A methionine in a loop of the target sat against three side chains of the starting nanobody: a tyrosine, a phenylalanine and an arginine. The target was a bacterial fatty-acid synthase, possibly a single domain of it. All the structures here were modelled, and the effects on binding were predicted from them rather than measured.

Target sequence: MDKTNQYRQIVKQVITQYSHLKPSHGNIRLDTIFDEAQDRYGLMQVGWDRGKRVRGNLIYITLSGEKVIVEYDGMDSGITQDLIDNGIPEADIILAFVPQQDSQLSA

Starting nanobody: QLQLVESGGGLVQAGGSMRLSCAASRNDDLAYMGWHRQAPGKQRELVAKILGDRKTYADSVKGRFTISRDNTKNTVYLQMNSLKVEDTAVYYCAAFSLDDFRRYWGQGTQVTVSS

In silico complex, binder last:
Amino acid sequence: MDKTNQYRQIVKQVITQYSHLKPSHGNIRLDTIFDEAQDRYGLMQVGWDRGKRVRGNLIYITLSGEKVIVEYDGMDSGITQDLIDNGIPEADIILAFVPQQDSQLSA
Amino acid sequence: QLQLVESGGGLVQAGGSMRLSCAASRNDDLAYMGWHRQAPGKQRELVAKILGDRKTYADSVKGRFTISRDNTKNTVYLQMNSLKVEDTAVYYCAAFSLDDFRRYWGQGTQVTVSS
């Protein structure tokens, strides 16, 4: 069994759960973006709200080696626990915004 | 200007119980409501959340803590049973509003579990 393929399915499943949230107003949708060839997985808000363009990233997760990298959790929703509950061991989850591999080199 | 107001913290003996409450000041449609905690010298961590109909718990609190939500009042509760000294932390209410797509945090309430 390919562990990385299992992780891909879990990541897609978790992000899909978030995509079912329904924005309260505006003409806004939540789009999943799944690039399995490069292992880049995201949730985007896209649309218009009261005359202003709305476009933004809400979730961004990548896979590298046998690790699942949480690049961004824009809701502060604790998405790591969702990944764990669906079968990814905590040891295989990396929070990219924790300063060890962070691009804070310029700061 | 949505505010999250926590209540119910304090001092409790190990093995005891405590209930936290958090009310939102607006009737927004909230993607989730939940609780995070931060012990001294540690990173803030998820304790429990409700996202839609799904309840999620940190492994360290499963079986001891129960989250619930009163949707008519945008209020979330955390029932904490079998408390341990390791549960000592500031507990923060959190939510994400689908009305303005912003993250909101409460000011936090101290929970201290004494042995």

Numbering is sequential along each chain, not by antibody convention. That methionine was M75, and the site also took in the target's L21–H25 loop and helical stretches around Y18 and D82. Each candidate was built on and compared with the reference, the best design so far, which was initially the starting nanobody.

## Candidate 1: L51K

L51K replaced a CDR2 leucine that rested against target Y18 and L21. I'd call it a heavy loser for predicted binding. The lysine variant could not be placed reliably, so I can only infer that a charge was unwelcome on this hydrophobic patch.

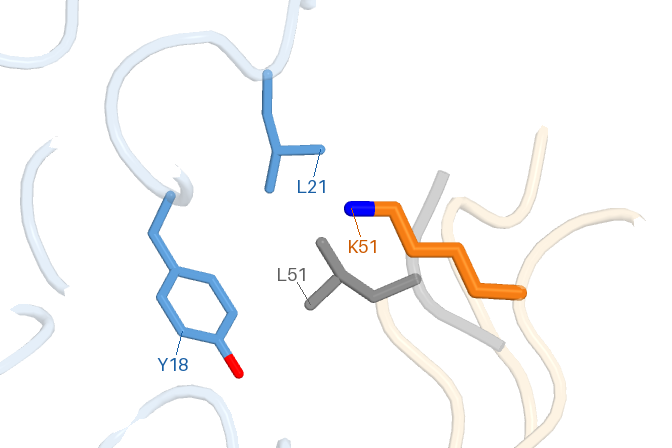
L51K beside target Y18 and L21, with the old side chain gray, the new one orange and the target's residues blue. In every panel, a dashed line is a polar contact in that particular model; the description keeps to bonds found in a majority of the models.

## Candidate 2: L98A

L98A trimmed a CDR3 leucine that touched target P23. It was expected to weaken binding. The alanine made a main-chain hydrogen bond with target S24 but no longer reached P23, and binder Y32 and R103 lost contact with target M75. Reduced packing was the likely cost.

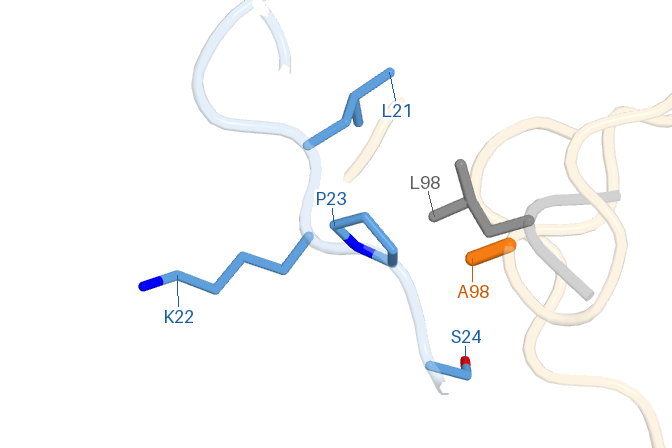
L98A with target L21, K22, P23 and S24.

## Candidate 3: K49I and D100L

K49I removed a CDR2 lysine that hydrogen-bonded to target Y18 and the S77 backbone and formed a salt bridge with D82. D100L changed a CDR3 residue with no steady partner. Adding both was predicted to make binding far weaker. No dependable pose emerged. I suspected the loss of the lysine's polar network, though the two mutations were not separated.

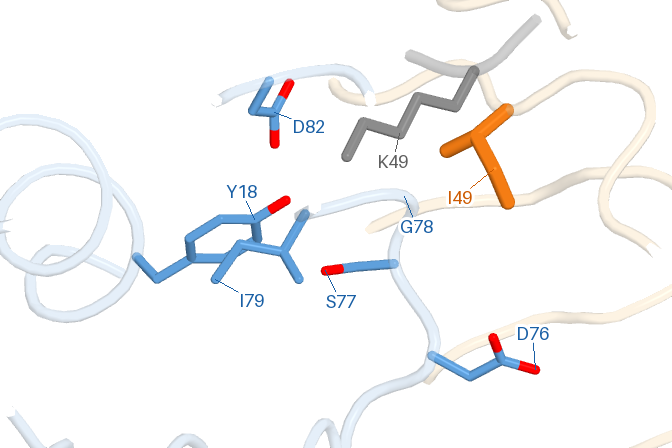
K49I among target residues including Y18, S77 and D82.

## Candidate 4: Y32T

Y32T changed a CDR1 tyrosine that lay against target M75 and S77 and hydrogen-bonded to the backbone of M75 and D76. What followed was a large computed impairment. The model found no convincing pose. Threonine kept a hydroxyl but was probably too short to fill the ring's space.

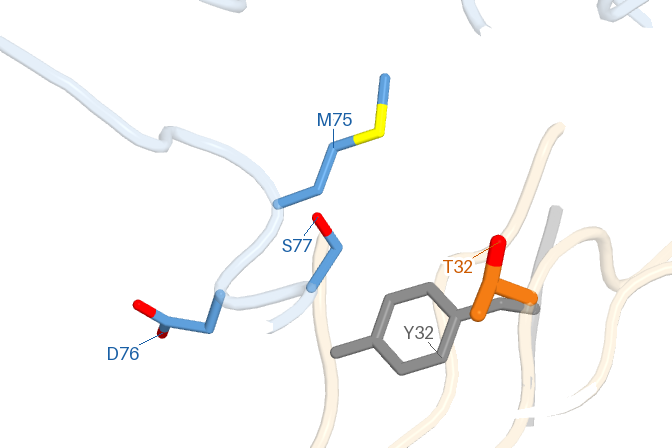
Y32T laid onto the earlier design's pose, with target M75, D76 and S77.

## Candidate 5: Y57P

Y57P altered a CDR2 residue whose backbone hydrogen-bonded to target Q81. I'd call it a loser for modelled binding. The proline only grazed Q81, which picked up a bond to the backbone of binder D59, while binder R103 stopped packing against target G74 and M75. Proline lacks an amide hydrogen and restricts the main chain, so it may have distorted this stretch.

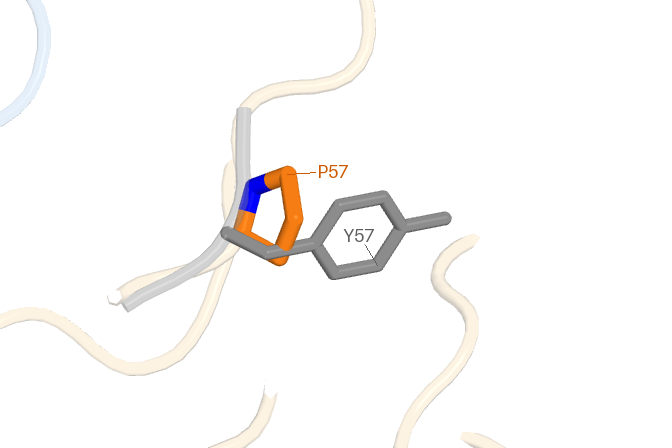
Y57P, with no target residue close enough to draw.

## Candidate 6: L51I

L51I put an isomer in place of the binder leucine lying on target Y18 and L21. It was expected to weaken binding. Isoleucine still touched both, although binder R103 lost its packing against target G74 and M75. The local contacts did not explain the drop; perhaps branching nearer the backbone fitted less well.

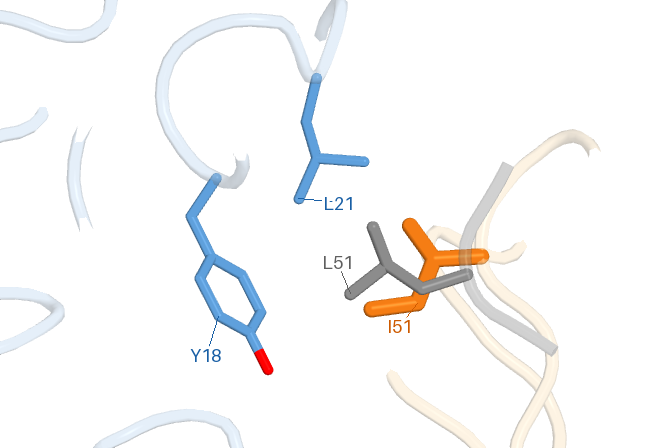
L51I with target Y18 and L21.

## Candidate 7: T56R and F101S

T56R replaced a CDR2 threonine that touched target Q81 and hydrogen-bonded to D82, while F101S removed a CDR3 ring from target P23, I28 and Q45. Adding the pair made predicted binding far weaker.

The arginine kept the Q81 contact, formed a salt bridge with D82 and bonded to the target's G78 backbone; the serine bonded to Q45. But the pose shifted, bringing CDR1 onto target H25 and breaking the bond from binder K49 to target Y18. The new polar contacts apparently could not repay the losses, though neither mutation could be blamed alone.

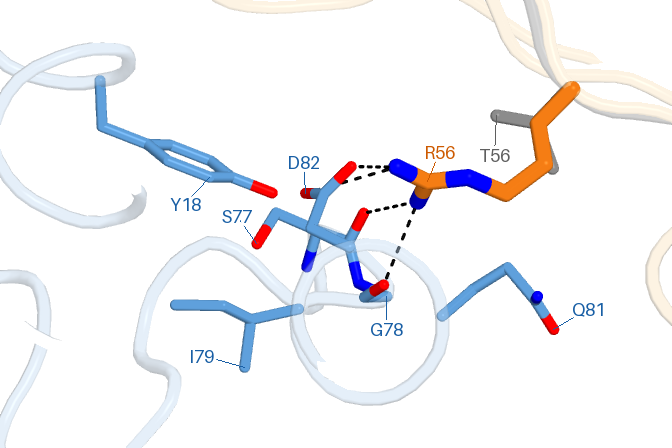
T56R near target G78, Q81 and D82, with the old binder laid onto the new pose.

## Candidate 8: L30I and L51R

L30I altered a CDR1 residue without a steady target contact, and L51R replaced the leucine on target Y18 and L21. The computed result was severe impairment. Binder I30 stayed unengaged, and the arginine merely brushed target Q17, Y18 and L21. Given the result with lysine, I suspected the charge at position 51, without being able to clear L30I.

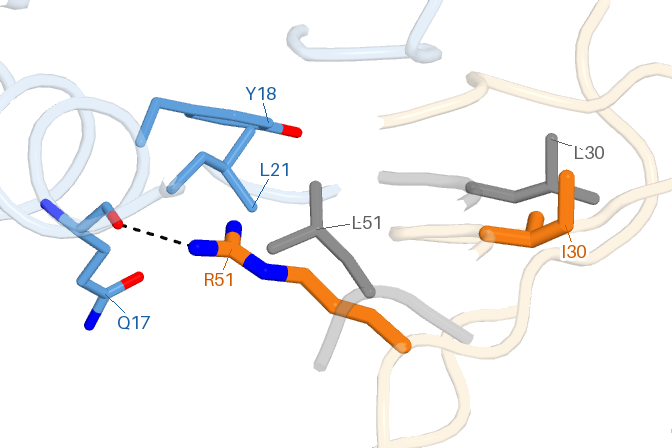
L51R and L30I, with target Q17, Y18 and L21.

## Candidate 9: K49F

K49F put an aromatic ring in place of the binder lysine linking target Y18, S77 and D82. I'd call it a loser by a wide margin for predicted binding. There was no trustworthy pose to inspect, but phenylalanine could supply neither the charge nor the hydrogen bonds, which seemed the likeliest cause.

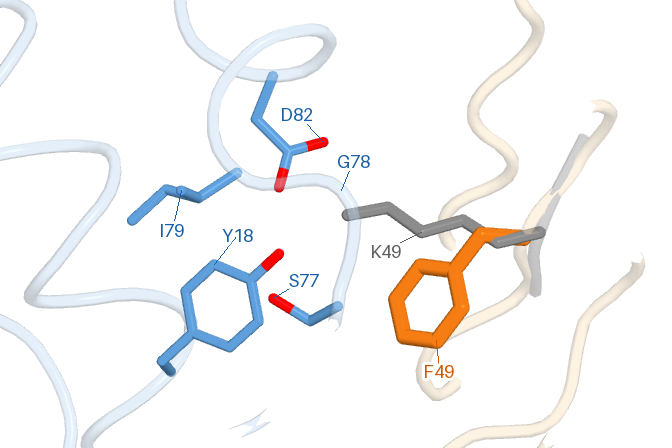
K49F with target Y18, S77, G78, I79 and D82.

## Candidate 10: Y32F and R103S

Y32F removed the hydroxyl from the binder tyrosine that touched target M75 and S77 and bonded to that loop's backbone. R103S shortened a CDR3 arginine that lay along target G74, M75 and D76, bonding to the G74 backbone and pairing with D76's charge. Together they were expected to improve binding, and this candidate became the reference.

F32 kept the ring's packing without the hydrogen bonds. S103 touched and hydrogen-bonded to target D76, which also gained a bond from binder W105. Binder F101 traded target I28 and Q45 for target L30 and L58, and binder T56 lost its bond to target D82. A smaller residue may have let D76 settle between two donors, but the credit belonged to the pair.

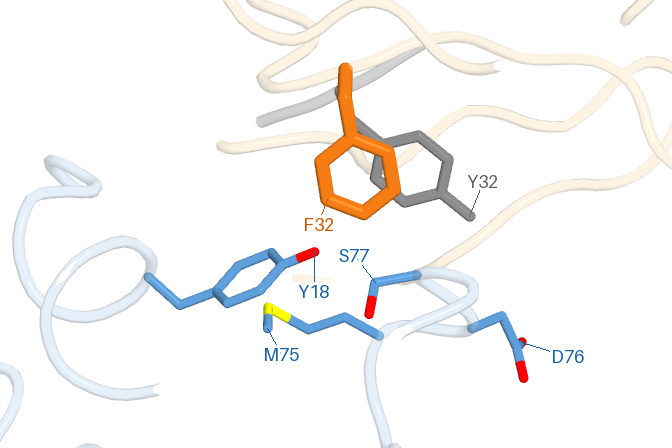
Y32F with target Y18, M75, D76 and S77.

## Candidate 11: R54I

R54I replaced a CDR2 arginine that hydrogen-bonded to target Q17. Adding it made essentially no difference to computed binding, and it was not kept. The isoleucine found no lasting partner, suggesting that the bond to Q17 was worth little, as is common where water can compete.

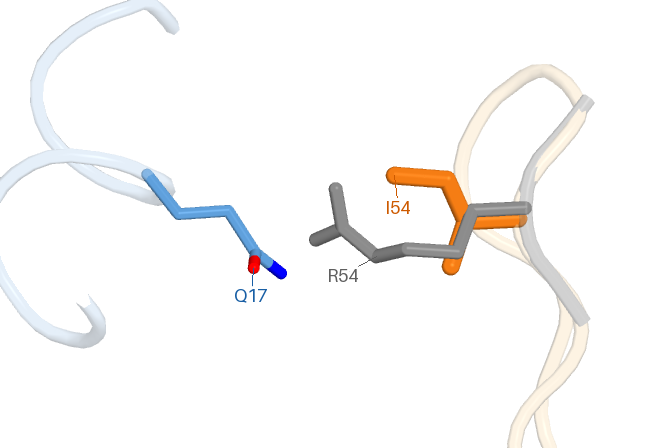
R54I with target Q17.

## Candidate 12: L98Y

L98Y enlarged the CDR3 leucine, which in this reference touched target K22 and shared a main-chain hydrogen bond with S24. What followed was a predicted impairment. The tyrosine lay on target P23 instead, and binder F101 left target L30 and L58 for I28. Since alanine had also fared worse, leucine's intermediate size probably suited this loop.

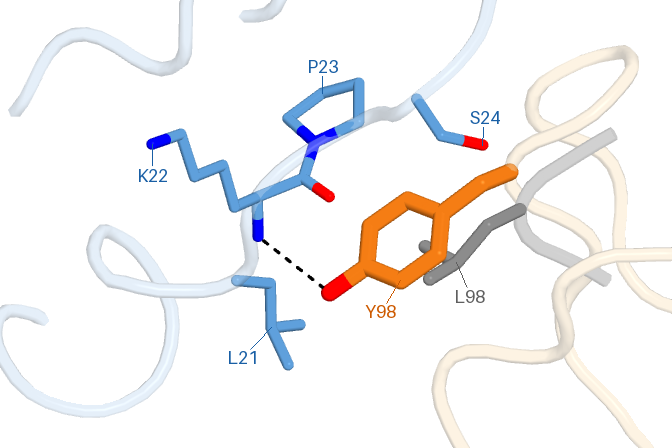
L98Y with target L21, K22, P23 and S24.

## Candidate 13: F101I

F101I exchanged the CDR3 ring lying against target P23, L30 and L58 for a smaller, branched hydrophobe. I'd call it a winner for predicted binding, and it joined Y32F and R103S in the reference. The isoleucine contacted target P23, Q45 and L58, and binder L98 regained P23. The more compact side chain plausibly let both residues close around that proline.

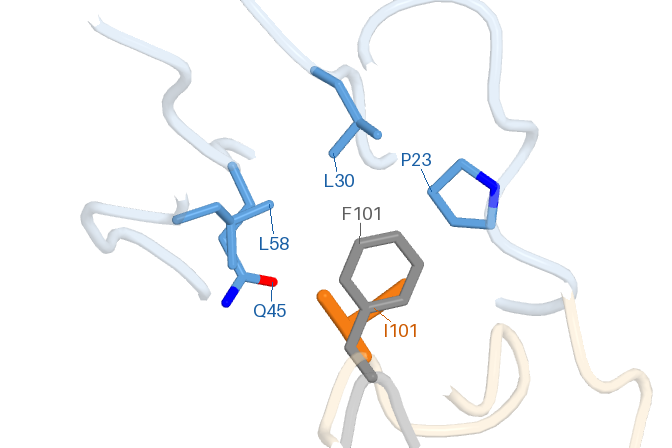
F101I with target P23, L30, Q45 and L58.

## Candidate 14: D28V

D28V changed a CDR1 aspartate that had no persistent contact with the target. It was expected to weaken binding sharply. The valine had none either, but neighbouring binder D29 lost its hydrogen bond to target S24. That hardly explained so large a drop; the aspartate may have helped shape CDR1.

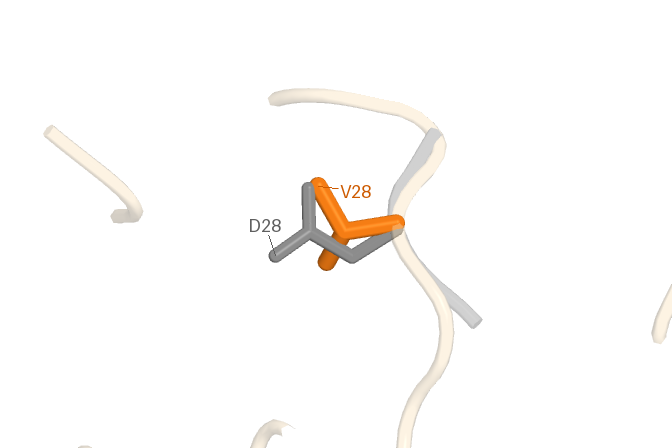
D28V, with no target residue near enough to show.

## Candidate 15: R54Y and I101S

R54Y replaced the binder arginine bonded to target Q17, and I101S removed the isoleucine from target P23, Q45 and L58. Adding both was predicted to make binding much weaker. The tyrosine lay against target Q17 and D82, while the serine made only a hydrogen bond to Q45. Binder D29 gained contacts, but binder A31 and L46 lost target L21 and G78, respectively. Lost hydrophobic packing at position 101 was my leading suspect, although serine was never tested there alone.

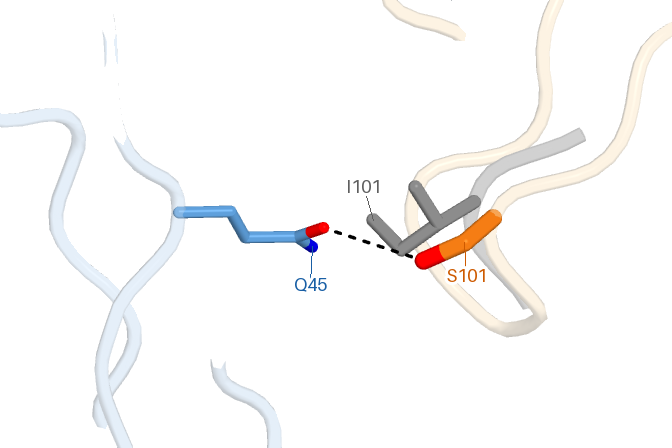
I101S with target Q45, the old binder laid onto the new pose.

## Candidate 16: K49N

K49N substituted a short, neutral amide for the binder lysine engaging target Y18, S77 and D82. A large modelled impairment followed. Asparagine kept only the bond to the S77 backbone, and binder Y57 lost its bond to target Q81. Polarity alone apparently could not replace lysine's reach and charge.

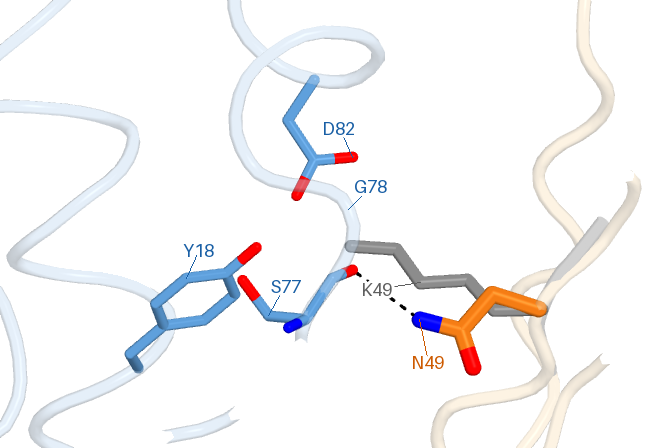
K49N with target Y18, S77, G78 and D82.

## Candidate 17: Y57A

Y57A stripped the ring from the CDR2 residue whose backbone bonded to target Q81. I'd call it neutral for predicted binding, and the reference stayed. Like proline earlier, alanine only skimmed Q81. Both ring and bond therefore seemed dispensable, and proline's penalty more likely came from its backbone constraint.

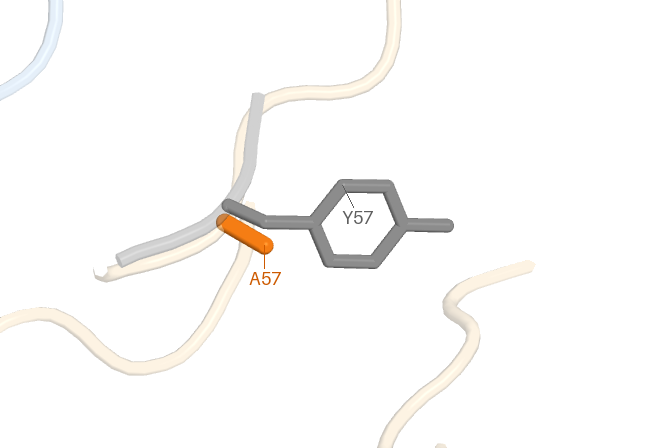
Y57A, with no target residue within drawing range.

## The best design

Candidate 13, carrying Y32F, F101I and R103S, was the best overall. It had a confidently modelled interface and was predicted to bind far better than the starting nanobody.

Final sequence: QLQLVESGGGLVQAGGSMRLSCAASRNDDLAFMGWHRQAPGKQRELVAKILGDRKTYADSVKGRFTISRDNTKNTVYLQMNSLKVEDTAVYYCAAFSLDDIRSYWGQGTQVTVSS

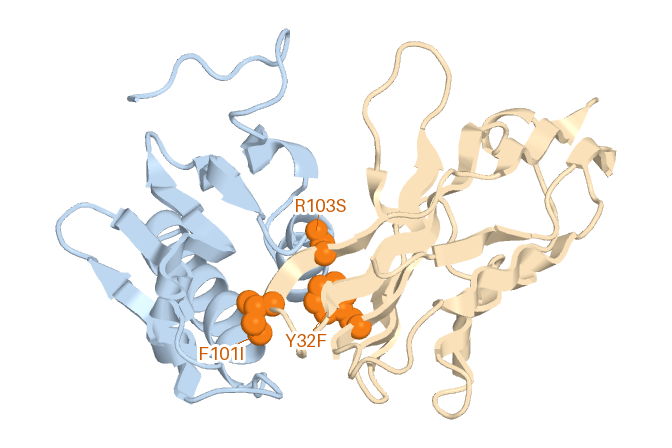
The whole final complex, with the target pale blue, the binder pale orange and side chains that differ from the start as orange spheres.

## What this target wanted

The predictions favored a long, positive side chain at binder position 49, where lysine joined target Y18, S77 and D82. They also favored well-fitted hydrophobes: leucine at 51 against target Y18, an aromatic ring at 32 against M75 and S77, and leucine at 98 with isoleucine at 101 around P23. Serine at 103, sharing target D76 with binder W105, was favored in combination with F32. Binder position 54 tolerated isoleucine, and 57 tolerated alanine.

The predictions argued against replacing binder K49, putting charge or β-branching at 51, removing the ring at 32, resizing 98, or placing proline at 57. Serine at 101 looked risky, though only in paired mutations, and D28 was worth keeping even without a steady contact of its own.